# Recognition of an mRNA interferase by a nanobody

The target was an mRNA interferase, a type of enzyme that cleaves messenger RNA. Its binding site combined a helical stretch bearing D50, F51, R54 and I55, a strand surface including L11, R23, V25 and P44, and loops carrying P13, G48, G49 and R76.

Target sequence: MKRGDVYMVDLEPTHGREQRGHRPVVIVSPDAFNQATQLPVVAPITNGGDFARRIGFAVPLEGTSTSGVIRCDQPRVLDLKARNGRRIETLPPEIMDEVLARLATLFE

The binder was a nanobody whose CDR1, CDR2 and framework faced the helix, while CDR3 extended over the strands and loops.

Starting sequence: QVQLQESGGGLVQAGGSLRLSCAASGRISDLSAVGWYRQAPGKERELVATIGRNGLPVYADSVRGRFTIARDNAKNTVYLQMNSLNPEDTAVYYCNAEYDDPETFDTTYYWGQGTQVTVSS

Predicted complex (target, then binder):
């Protein structure tokens, strides 16, 4: 689990549905933290988030296999193993620099 | 699951004012953002103003300084005060809400039916 890796993760079953939802997330926590804890901090990748984009906390994906926006306003810890996480790709450094810059402003 | 009901539209002379209200059937404090879009005939729907959970407003450039959005969580209502109206503000105004599901990461959008605002010269 490395910073910038995109994982597809299983979601909780909803309202008696038989199929699990699948949602991409990007790892934003440092590699050393991920290795030590096995509980990385991730940002979800969604198709929505118009308000987050307008206030500068949704980073669009361009030139990647995964489509959507990275929700820098919704960081969270996920257990990727428990959610059957599968690595899809690693995002380019330019996208990750923007994501980390947005996340850093949450702590200023 | 959220129903939005607009009111306060109508006909007004240029330079006049209107106040739009949007009542929600669910708690607006649970919504990630709530606000107003508008659509003039033959044009795309465009943002007018929106306000997040923390009360941070965002305005379109064309309405900044003339329009004020406010949210009243206790009354479950969002307001749009429109001052210094001009004929280019003529449109159907739609209340809009955005809900981010914390479990599925899905964003759901809700729309009202719209209220007509007509500004005559």
């Amino acid at each position: 689990m490395k910073r910038g890796d995109v994982y597809m993760v299983d979601l909780e079953p909803t309202h008696g549905r038989e199929q699990r939802g699948h949602r991409p997330v990007v790892i934003v926590s440092p590699d050393a933290f991920n290795q030590a804890t096995q509980l990385p901090v991730v940002a979800p990748i969604t198709n929505g988030g118009d308000f987050a984009r307008r206030i500068g906390f949704a980073v669009p994906l361009e030139g990647t296999s995964t489509s959507g926006v990275i929700r820098c306003d919704q960081p969270r810890v996920l257990d990727l193993k428990a959610r059957n996480g599968r690595r899809i790709e690693t995002l380019p450094p330019e996208i990750m620099d923007e994501v980390l810059a947005r996340l850093a402003t949450l702590f200023e | 699951q959220v129903q939005l009901q607009e009111s306060g539209g109508g006909l007004v002379q240029a330079g006049g004012s209107l106040r739009l209200s949007c009542a929600a059937s669910g708690r607006i404090s649970d919504l990630s953002a709530v606000g107003w879009y508008r659509q003039a005939p033959g044009k795309e729907r465009e943002l007018v103003a929106t306000i997040g959970r923390n009360g941070l407003p965002v305005y379109a450039d064309s309405v900044r300084g003339r329009f004020t959005i406010a949210r009243d969580n206790a009354k479950n209502t969002v307001y749009l005060q429109m001052n210094s109206l001009n004929p280019e503000d003529t449109a159907v105004y739609y209340c809009n809400a955005e809900y981010d599901d914390p479990e599925t990461f899905d964003t759901t959008y809700y729309w009202g039916q719209g209220t007509q605002v007509t500004v005559s010269s």

Residues are numbered sequentially along each chain, without an antibody numbering scheme. All structures and binding outcomes came from computation, not measurement. Each step altered the parent sequence, the best design up to that point.

## Step 1: T50V and T107V

In simulations, the T50V/T107V variant was predicted to bind more favorably than the starting sequence, and it became the parent. In CDR2, V50 rested against target F51, as threonine had. In CDR3, V107 kept contact with target G48 and also reached T46. Binder F105 gained target V25, while binder T104 left target L11. Replacing a hydroxyl with a methyl group preserves shape and may have made burial cheaper, although neither substitution was isolated.

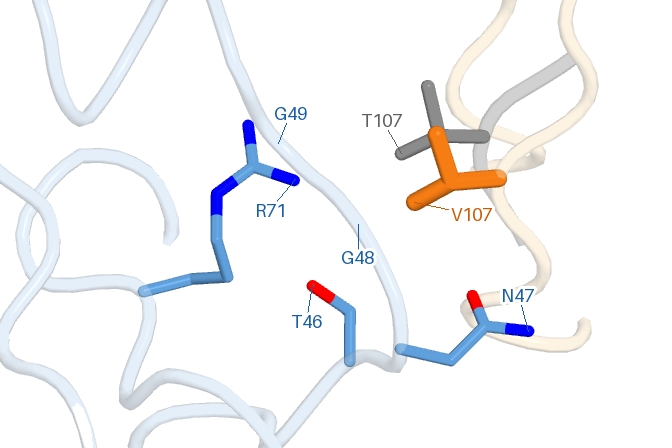
T107V is shown near target T46, G48 and R71, with the old side chain gray, the new one orange and target residues blue. Each close-up shows one of several predicted models, with close polar atoms joined by dashes; the description keeps to bonds found in a majority of the models.

## Step 2: V50W

With V50W, predicted binding fell sharply, and the parent was kept. Valine had lain against target F51, but the tryptophan variant yielded no reliable bound structure. A space that accepted threonine and valine was probably too small for an indole ring.

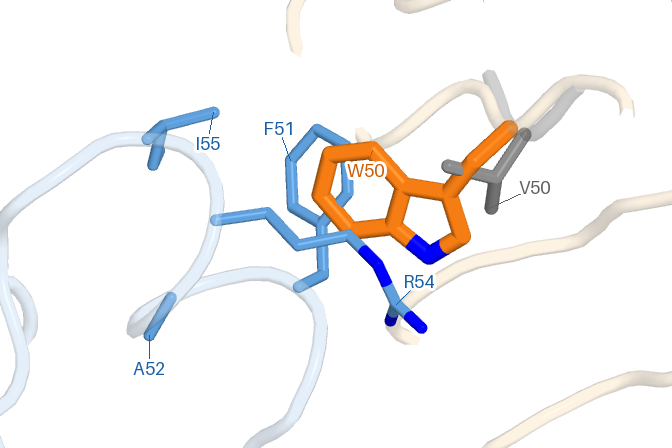
V50W is laid onto the earlier pose beside target F51, R54 and I55.

## Step 3: G52W and D101Y

Once G52W and D101Y were made, the binder was expected to grip far more loosely, and both were discarded. G52 in CDR2 had skimmed target F51, and D101 in CDR3 had hydrogen-bonded to target T14. The variant could not be placed with confidence. Crowding by either ring or loss of the hydrogen bond could have been responsible.

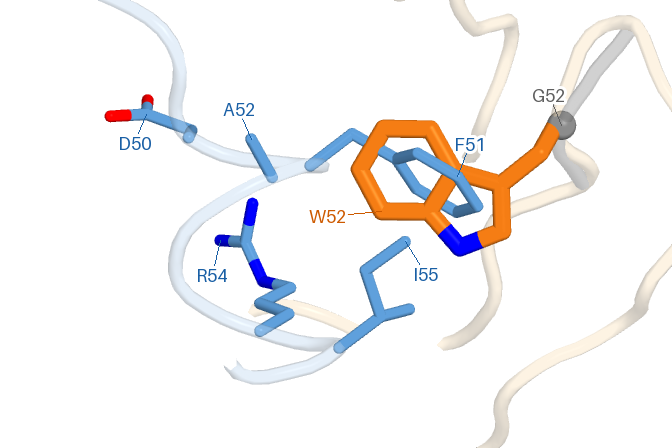
G52W is laid onto the earlier pose near target D50, F51 and I55.

## Step 4: F105N

F105N was predicted to give a much worse binder and was rejected. The CDR3 phenylalanine had nestled among target L11, R23, V25, P44 and R76, whereas asparagine reached only L11 and P44. A small polar amide presumably could not fill a pocket lined by nonpolar side chains and arginine stems.

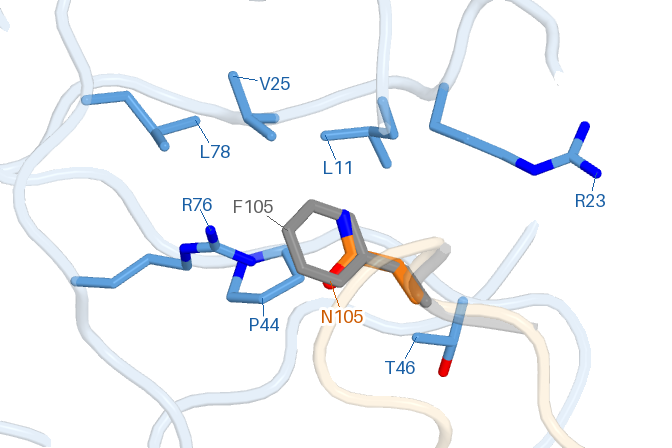
F105N is shown among target L11, R23, V25, P44 and R76.

## Step 5: V58K and D106N

Our model estimated that V58K with D106N greatly diminished binding, so the parent stood. V58 in CDR2 had lain at the edge of target F51, R54 and I55, and D106 in CDR3 had formed a salt bridge with target R23. No dependable pose emerged. Adding positive charge near one arginine and removing negative charge near another were both plausible causes.

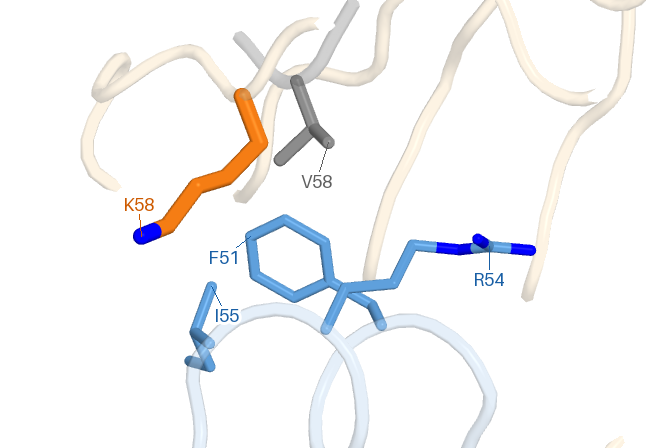
V58K is shown beside target F51, R54 and I55.

## Step 6: P102I and T104M

The P102I/T104M variant was computed to bind more favorably than the parent sequence and took its place. In CDR3, I102 preserved proline's backbone hydrogen bond to target R76. M104 spread across target L11, E12 and P13, a surface that plausibly suited its long, flexible, nonpolar chain. The backbone bond to target R23 passed from binder T104 to F105, and binder V107 lost target T46.

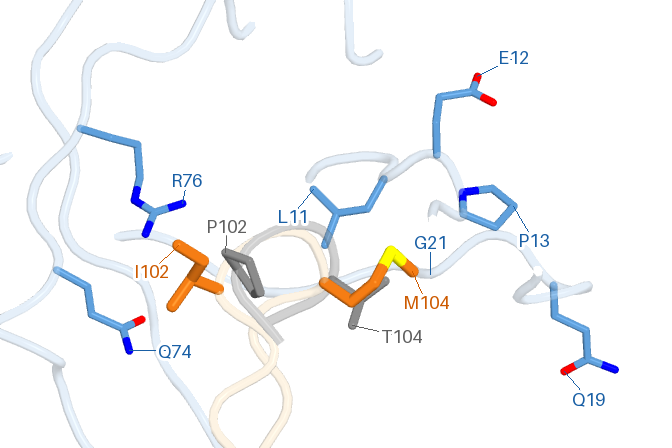
T104M and P102I are shown with target L11, E12, P13, Q74 and R76.

## Step 7: I102E

With I102E, predicted binding stayed about level, and isoleucine was retained. Glutamate added contact with target Q74 and kept the backbone hydrogen bond to target R76. That bond needs no particular side chain, which may explain the tolerance.

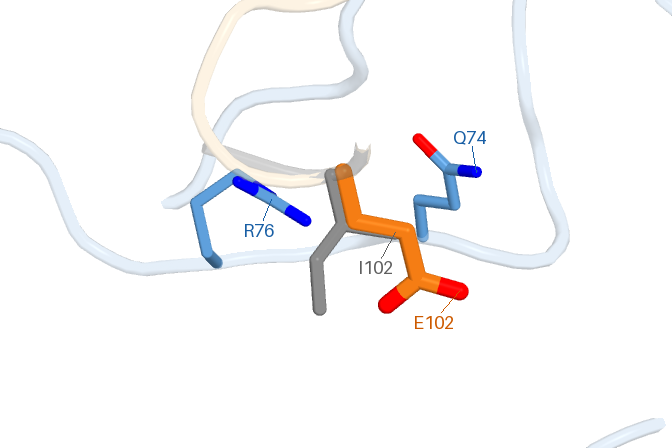
I102E is shown beside target Q74 and R76.

## Step 8: Y99E and D106E

With Y99E and D106E in CDR3, the expected grip was about as tight as before, and neither was adopted. Position 99 made no lasting target contact in either form. D106 had only grazed target T46 in this parent, whereas the longer E106 formed a salt bridge with target R23. The new charge pair brought no evident net gain.

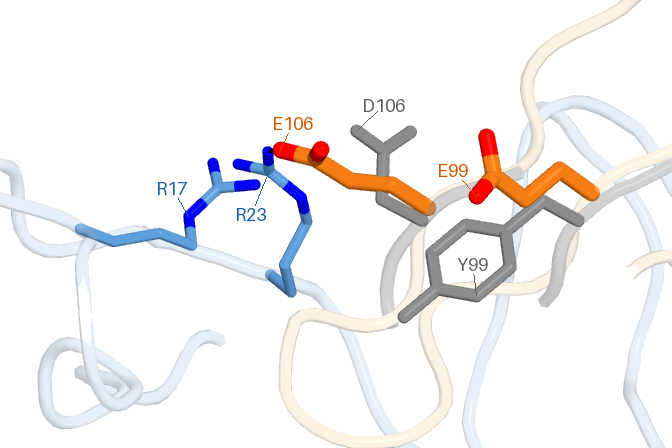
The Y99E/D106E variant is shown with target R17 and R23.

## Step 9: I51K

I51K was predicted to give a worse binder and was dropped. Both side chains at this CDR2 position only brushed target F51, suggesting an indirect effect. Framework Y37 lost its hydrogen bond to target R54, although binder I102 and V107 gained contacts with target Q74 and N47, respectively. Lysine may have disturbed the nanobody's own packing.

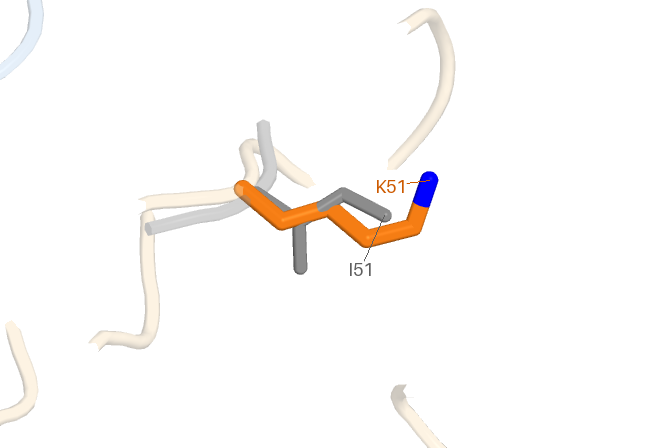
I51K is shown with no target residue close enough to draw.

## Step 10: S32W and M104L

The model estimated that S32W with M104L diminished binding, and the parent was kept. In CDR1, W32 pressed against target F51, which serine had scarcely reached. L104 held target L11 but gave up E12 and P13, and binder E98 came close to the like-charged target D50. These costs may have outweighed the added aromatic contact.

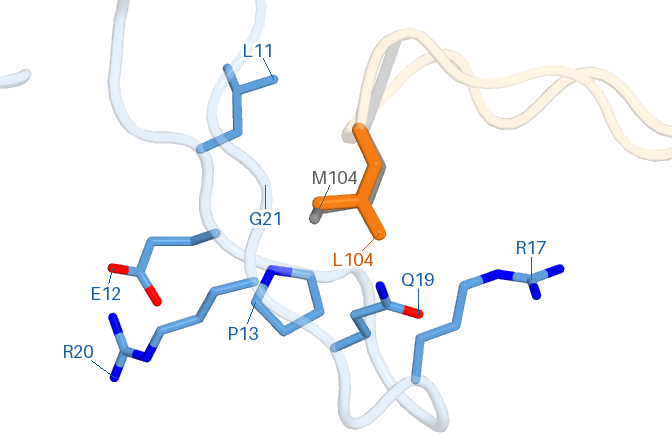
M104L is shown near target L11, E12 and P13.

## Step 11: M104T and V107T

In simulations, the M104T/V107T variant was predicted to bind less favorably than the parent, and these reversions were rejected. T104 touched target T14 instead of L11, E12 and P13. T107 stayed against target G48 and added a hydrogen bond to R71. Elsewhere, binder D100, D101 and F105 lost polar links to target Q74, R17 and R23, respectively, suggesting that CDR3 had settled differently.

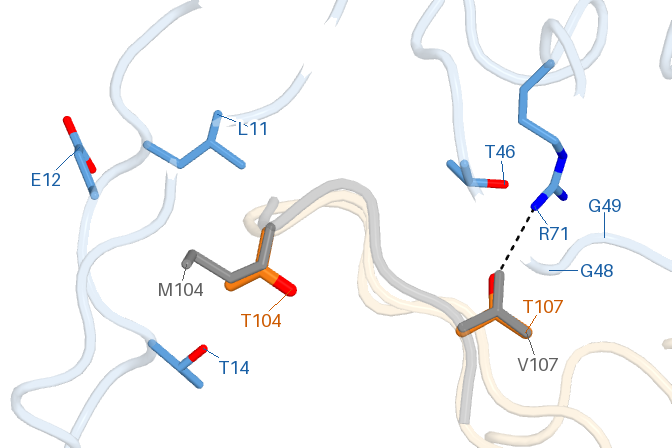
M104T and V107T are shown with target L11, T14, G48 and R71.

## Step 12: A33M, E98V and F105M

Predicted binding dropped steeply with A33M, E98V and F105M, and all were discarded. A33 in CDR1 had abutted target F51, E98 in CDR3 had hydrogen-bonded to the backbone of target D50 and F51, and F105 had filled its pocket. No trustworthy complex was obtained. Added bulk, a missing carboxylate or the lost ring could each have contributed.

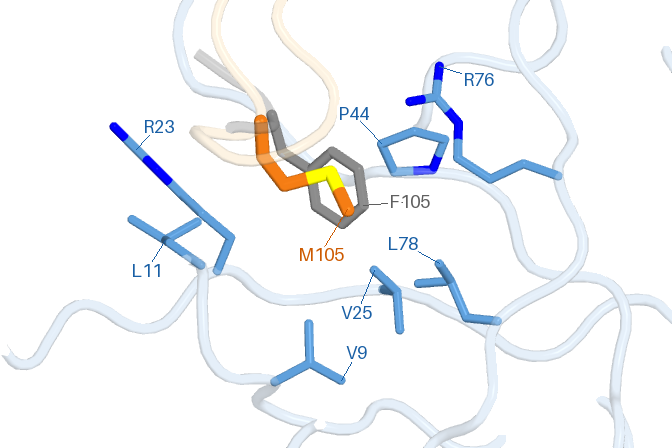
F105M is shown among target L11, R23, V25, P44 and R76.

## Step 13: I51V

After I51V, the binder was expected to hold about as tightly as the parent, which was retained. Like isoleucine, valine only brushed target F51, although binder E98 lost its bond to the backbone of target D50. Unlike lysine, valine probably preserved the nonpolar, branched character suited to this position.

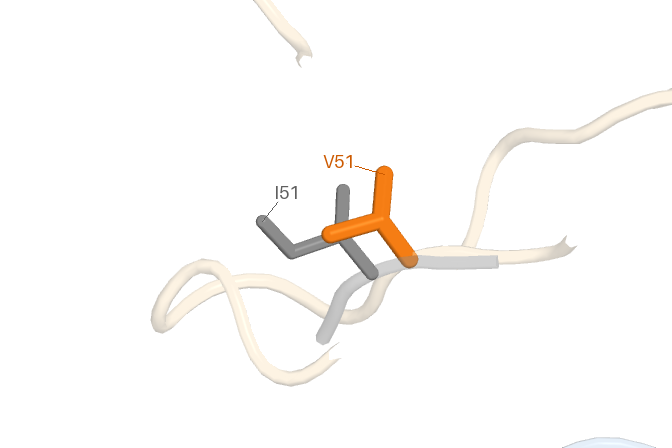
I51V is shown with no target residue within drawing range.

## Step 14: L56I, P57T and D106E

L56I, P57T and D106E together gave a better predicted binder, which became the parent. In CDR2, I56 kept leucine's contact with target I55 and added F51, while position 57 stayed clear of the target. E106 formed salt bridges with target R17 and R23, where aspartate had only grazed T46. Because D106E had brought no gain alongside Y99E, the CDR2 changes may have mattered, but credit could not be assigned.

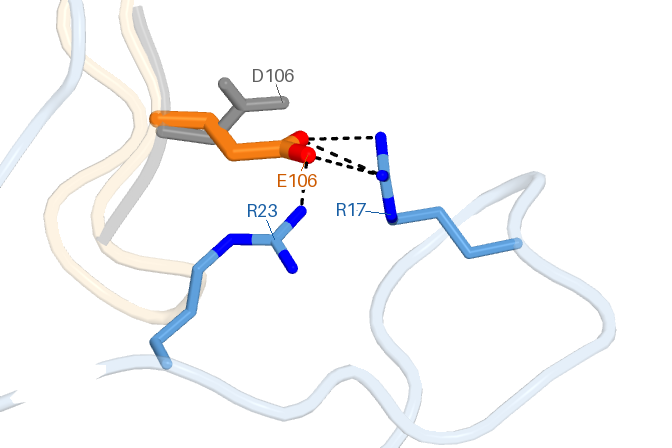
D106E is shown beside target R17 and R23.

## Step 15: V50T, I102P and M104T

By the model's estimate, V50T, I102P and M104T diminished binding, and the parent stood. T50 still met target F51, and P102 kept the backbone bond to target R76. Methionine at 104 had covered target L11, T14 and R17 in this parent, while threonine made only glancing contacts. That loss was the most visible, though not isolated.

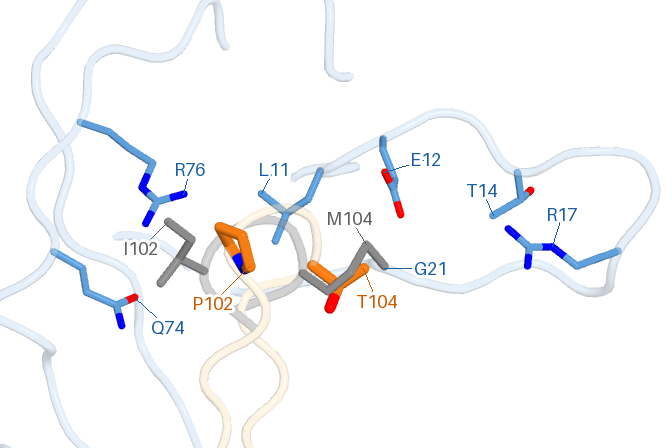
M104T and I102P are shown with target L11, T14, R17 and R76.

## Step 16: F105K and Y109N

The F105K/Y109N variant was predicted to bind far less favorably than the parent and was rejected. K105 lost target V25 and L78 and placed a positive charge near R76. In CDR3, Y109 had lain against target G48 and D50 and hydrogen-bonded to G49 and D50, whereas the shorter asparagine made no stable contact. Binder V58 and I102 also lost their links to target R54 and R76, respectively.

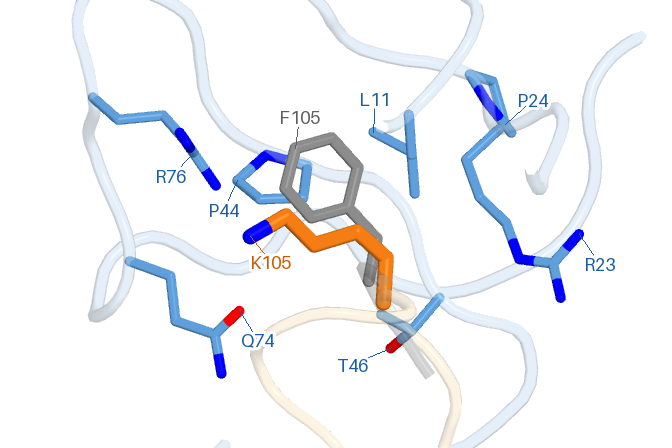
F105K is shown among target L11, R23, P44 and R76.

## Step 17: N54V and E103T

With N54V and E103T, predicted binding barely moved, and neither was kept. In CDR2, valine lost asparagine's faint contact with target F51 and I55. In CDR3, T103 settled against target T14, which glutamate had only skimmed, and binder M104 gained target P13. These peripheral changes may have been minor or offsetting.

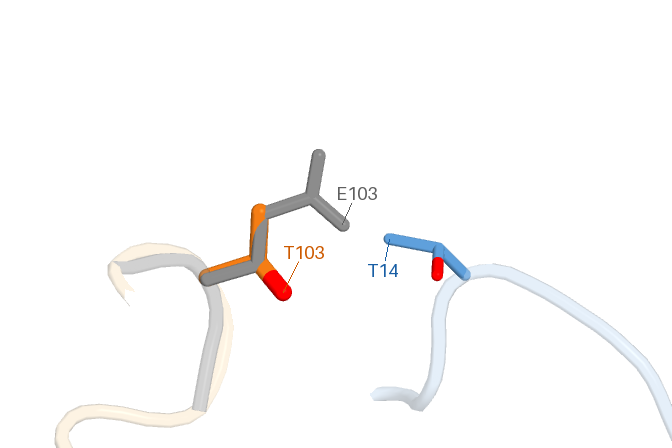
E103T is shown beside target T14.

## Step 18: N54G

Once N54G was made, the binder was expected to grip more tightly, and this variant became the parent. Glycine itself made no persistent target contact, but binder M104 gained target P13 and binder V107 formed a backbone hydrogen bond to target N47. Glycine may have eased the CDR2 turn in a way valine could not, although the contacts did not establish this.

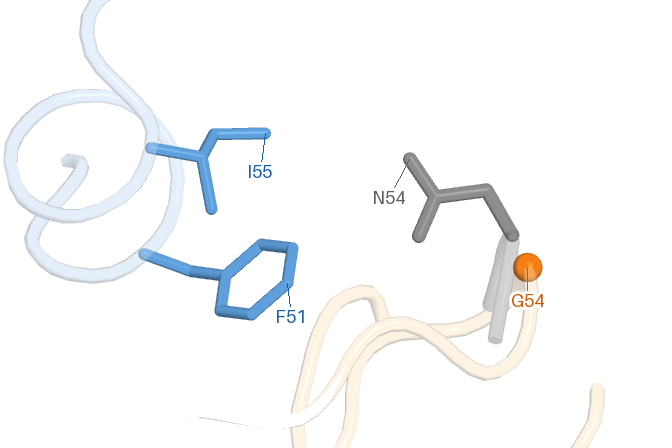
N54G is shown near target F51 and I55.

## Step 19: A33W and F105L

A33W with F105L was predicted to give a much worse binder and was discarded. W33 reached target R54 as well as F51, but binder Y37 and L47 lost R54, and binder V50 lost F51, as though tryptophan had displaced them. L105 kept target L11, R23 and P44 but lost V25, R76 and the backbone bond to R23.

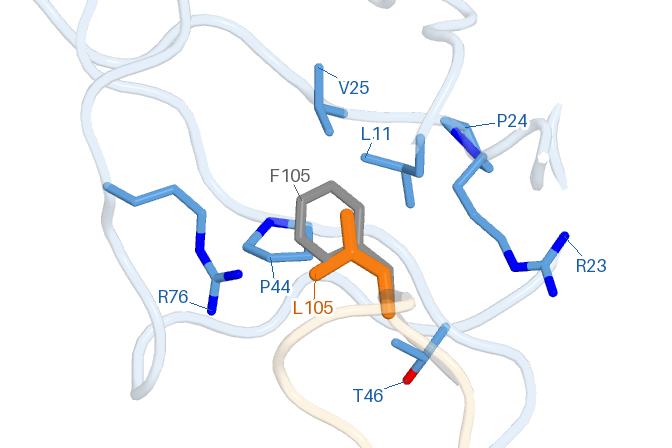
F105L is shown among target L11, R23, V25, P44 and R76.

## The resulting design

The best design came from step 18 and carried T50V, N54G, L56I, P57T, P102I, T104M, D106E and T107V. Its predicted binding was far better than that of the starting sequence, and its interface was modelled with confidence.

Final sequence: QVQLQESGGGLVQAGGSLRLSCAASGRISDLSAVGWYRQAPGKERELVAVIGRGGITVYADSVRGRFTIARDNAKNTVYLQMNSLNPEDTAVYYCNAEYDDIEMFEVTYYWGQGTQVTVSS

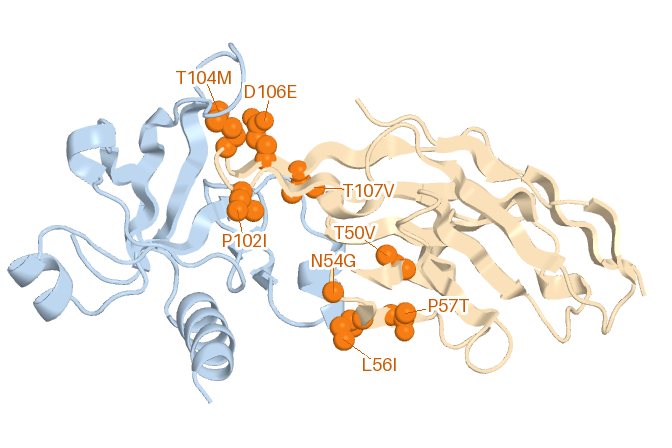
The final complex is shown with the target pale blue, the binder pale orange and the side chains that differ from the start as orange spheres.

## What the target asks of a binder

The predictions favored phenylalanine at binder position 105, in the pocket formed by target L11, R23, V25, P44 and R76. Every variant replacing it fared far worse, although only F105N was tested alone. The better designs also had methionine at 104, across target L11 and P13, and valine at 107, against target G48.

At the helix, the predictions favored compact nonpolar residues around target F51, namely binder A33, V50 and I56, with framework Y37 and L47 and CDR2 V58 holding target R54. Behind this surface, they preferred isoleucine or valine at binder position 51 and glycine at 54.

Polar anchoring came from binder E98 and Y109 at target G49 to F51, and from D100 at target R71 and Q74, although none was varied alone. Position 102 bonded through its backbone and accepted isoleucine or glutamate. The E106 salt bridges did not persist in the final model.

The predictions argued against tryptophan crowded around target F51, lysine at binder position 51 or near the target's arginines, and shorter side chains at binder positions 104 and 105.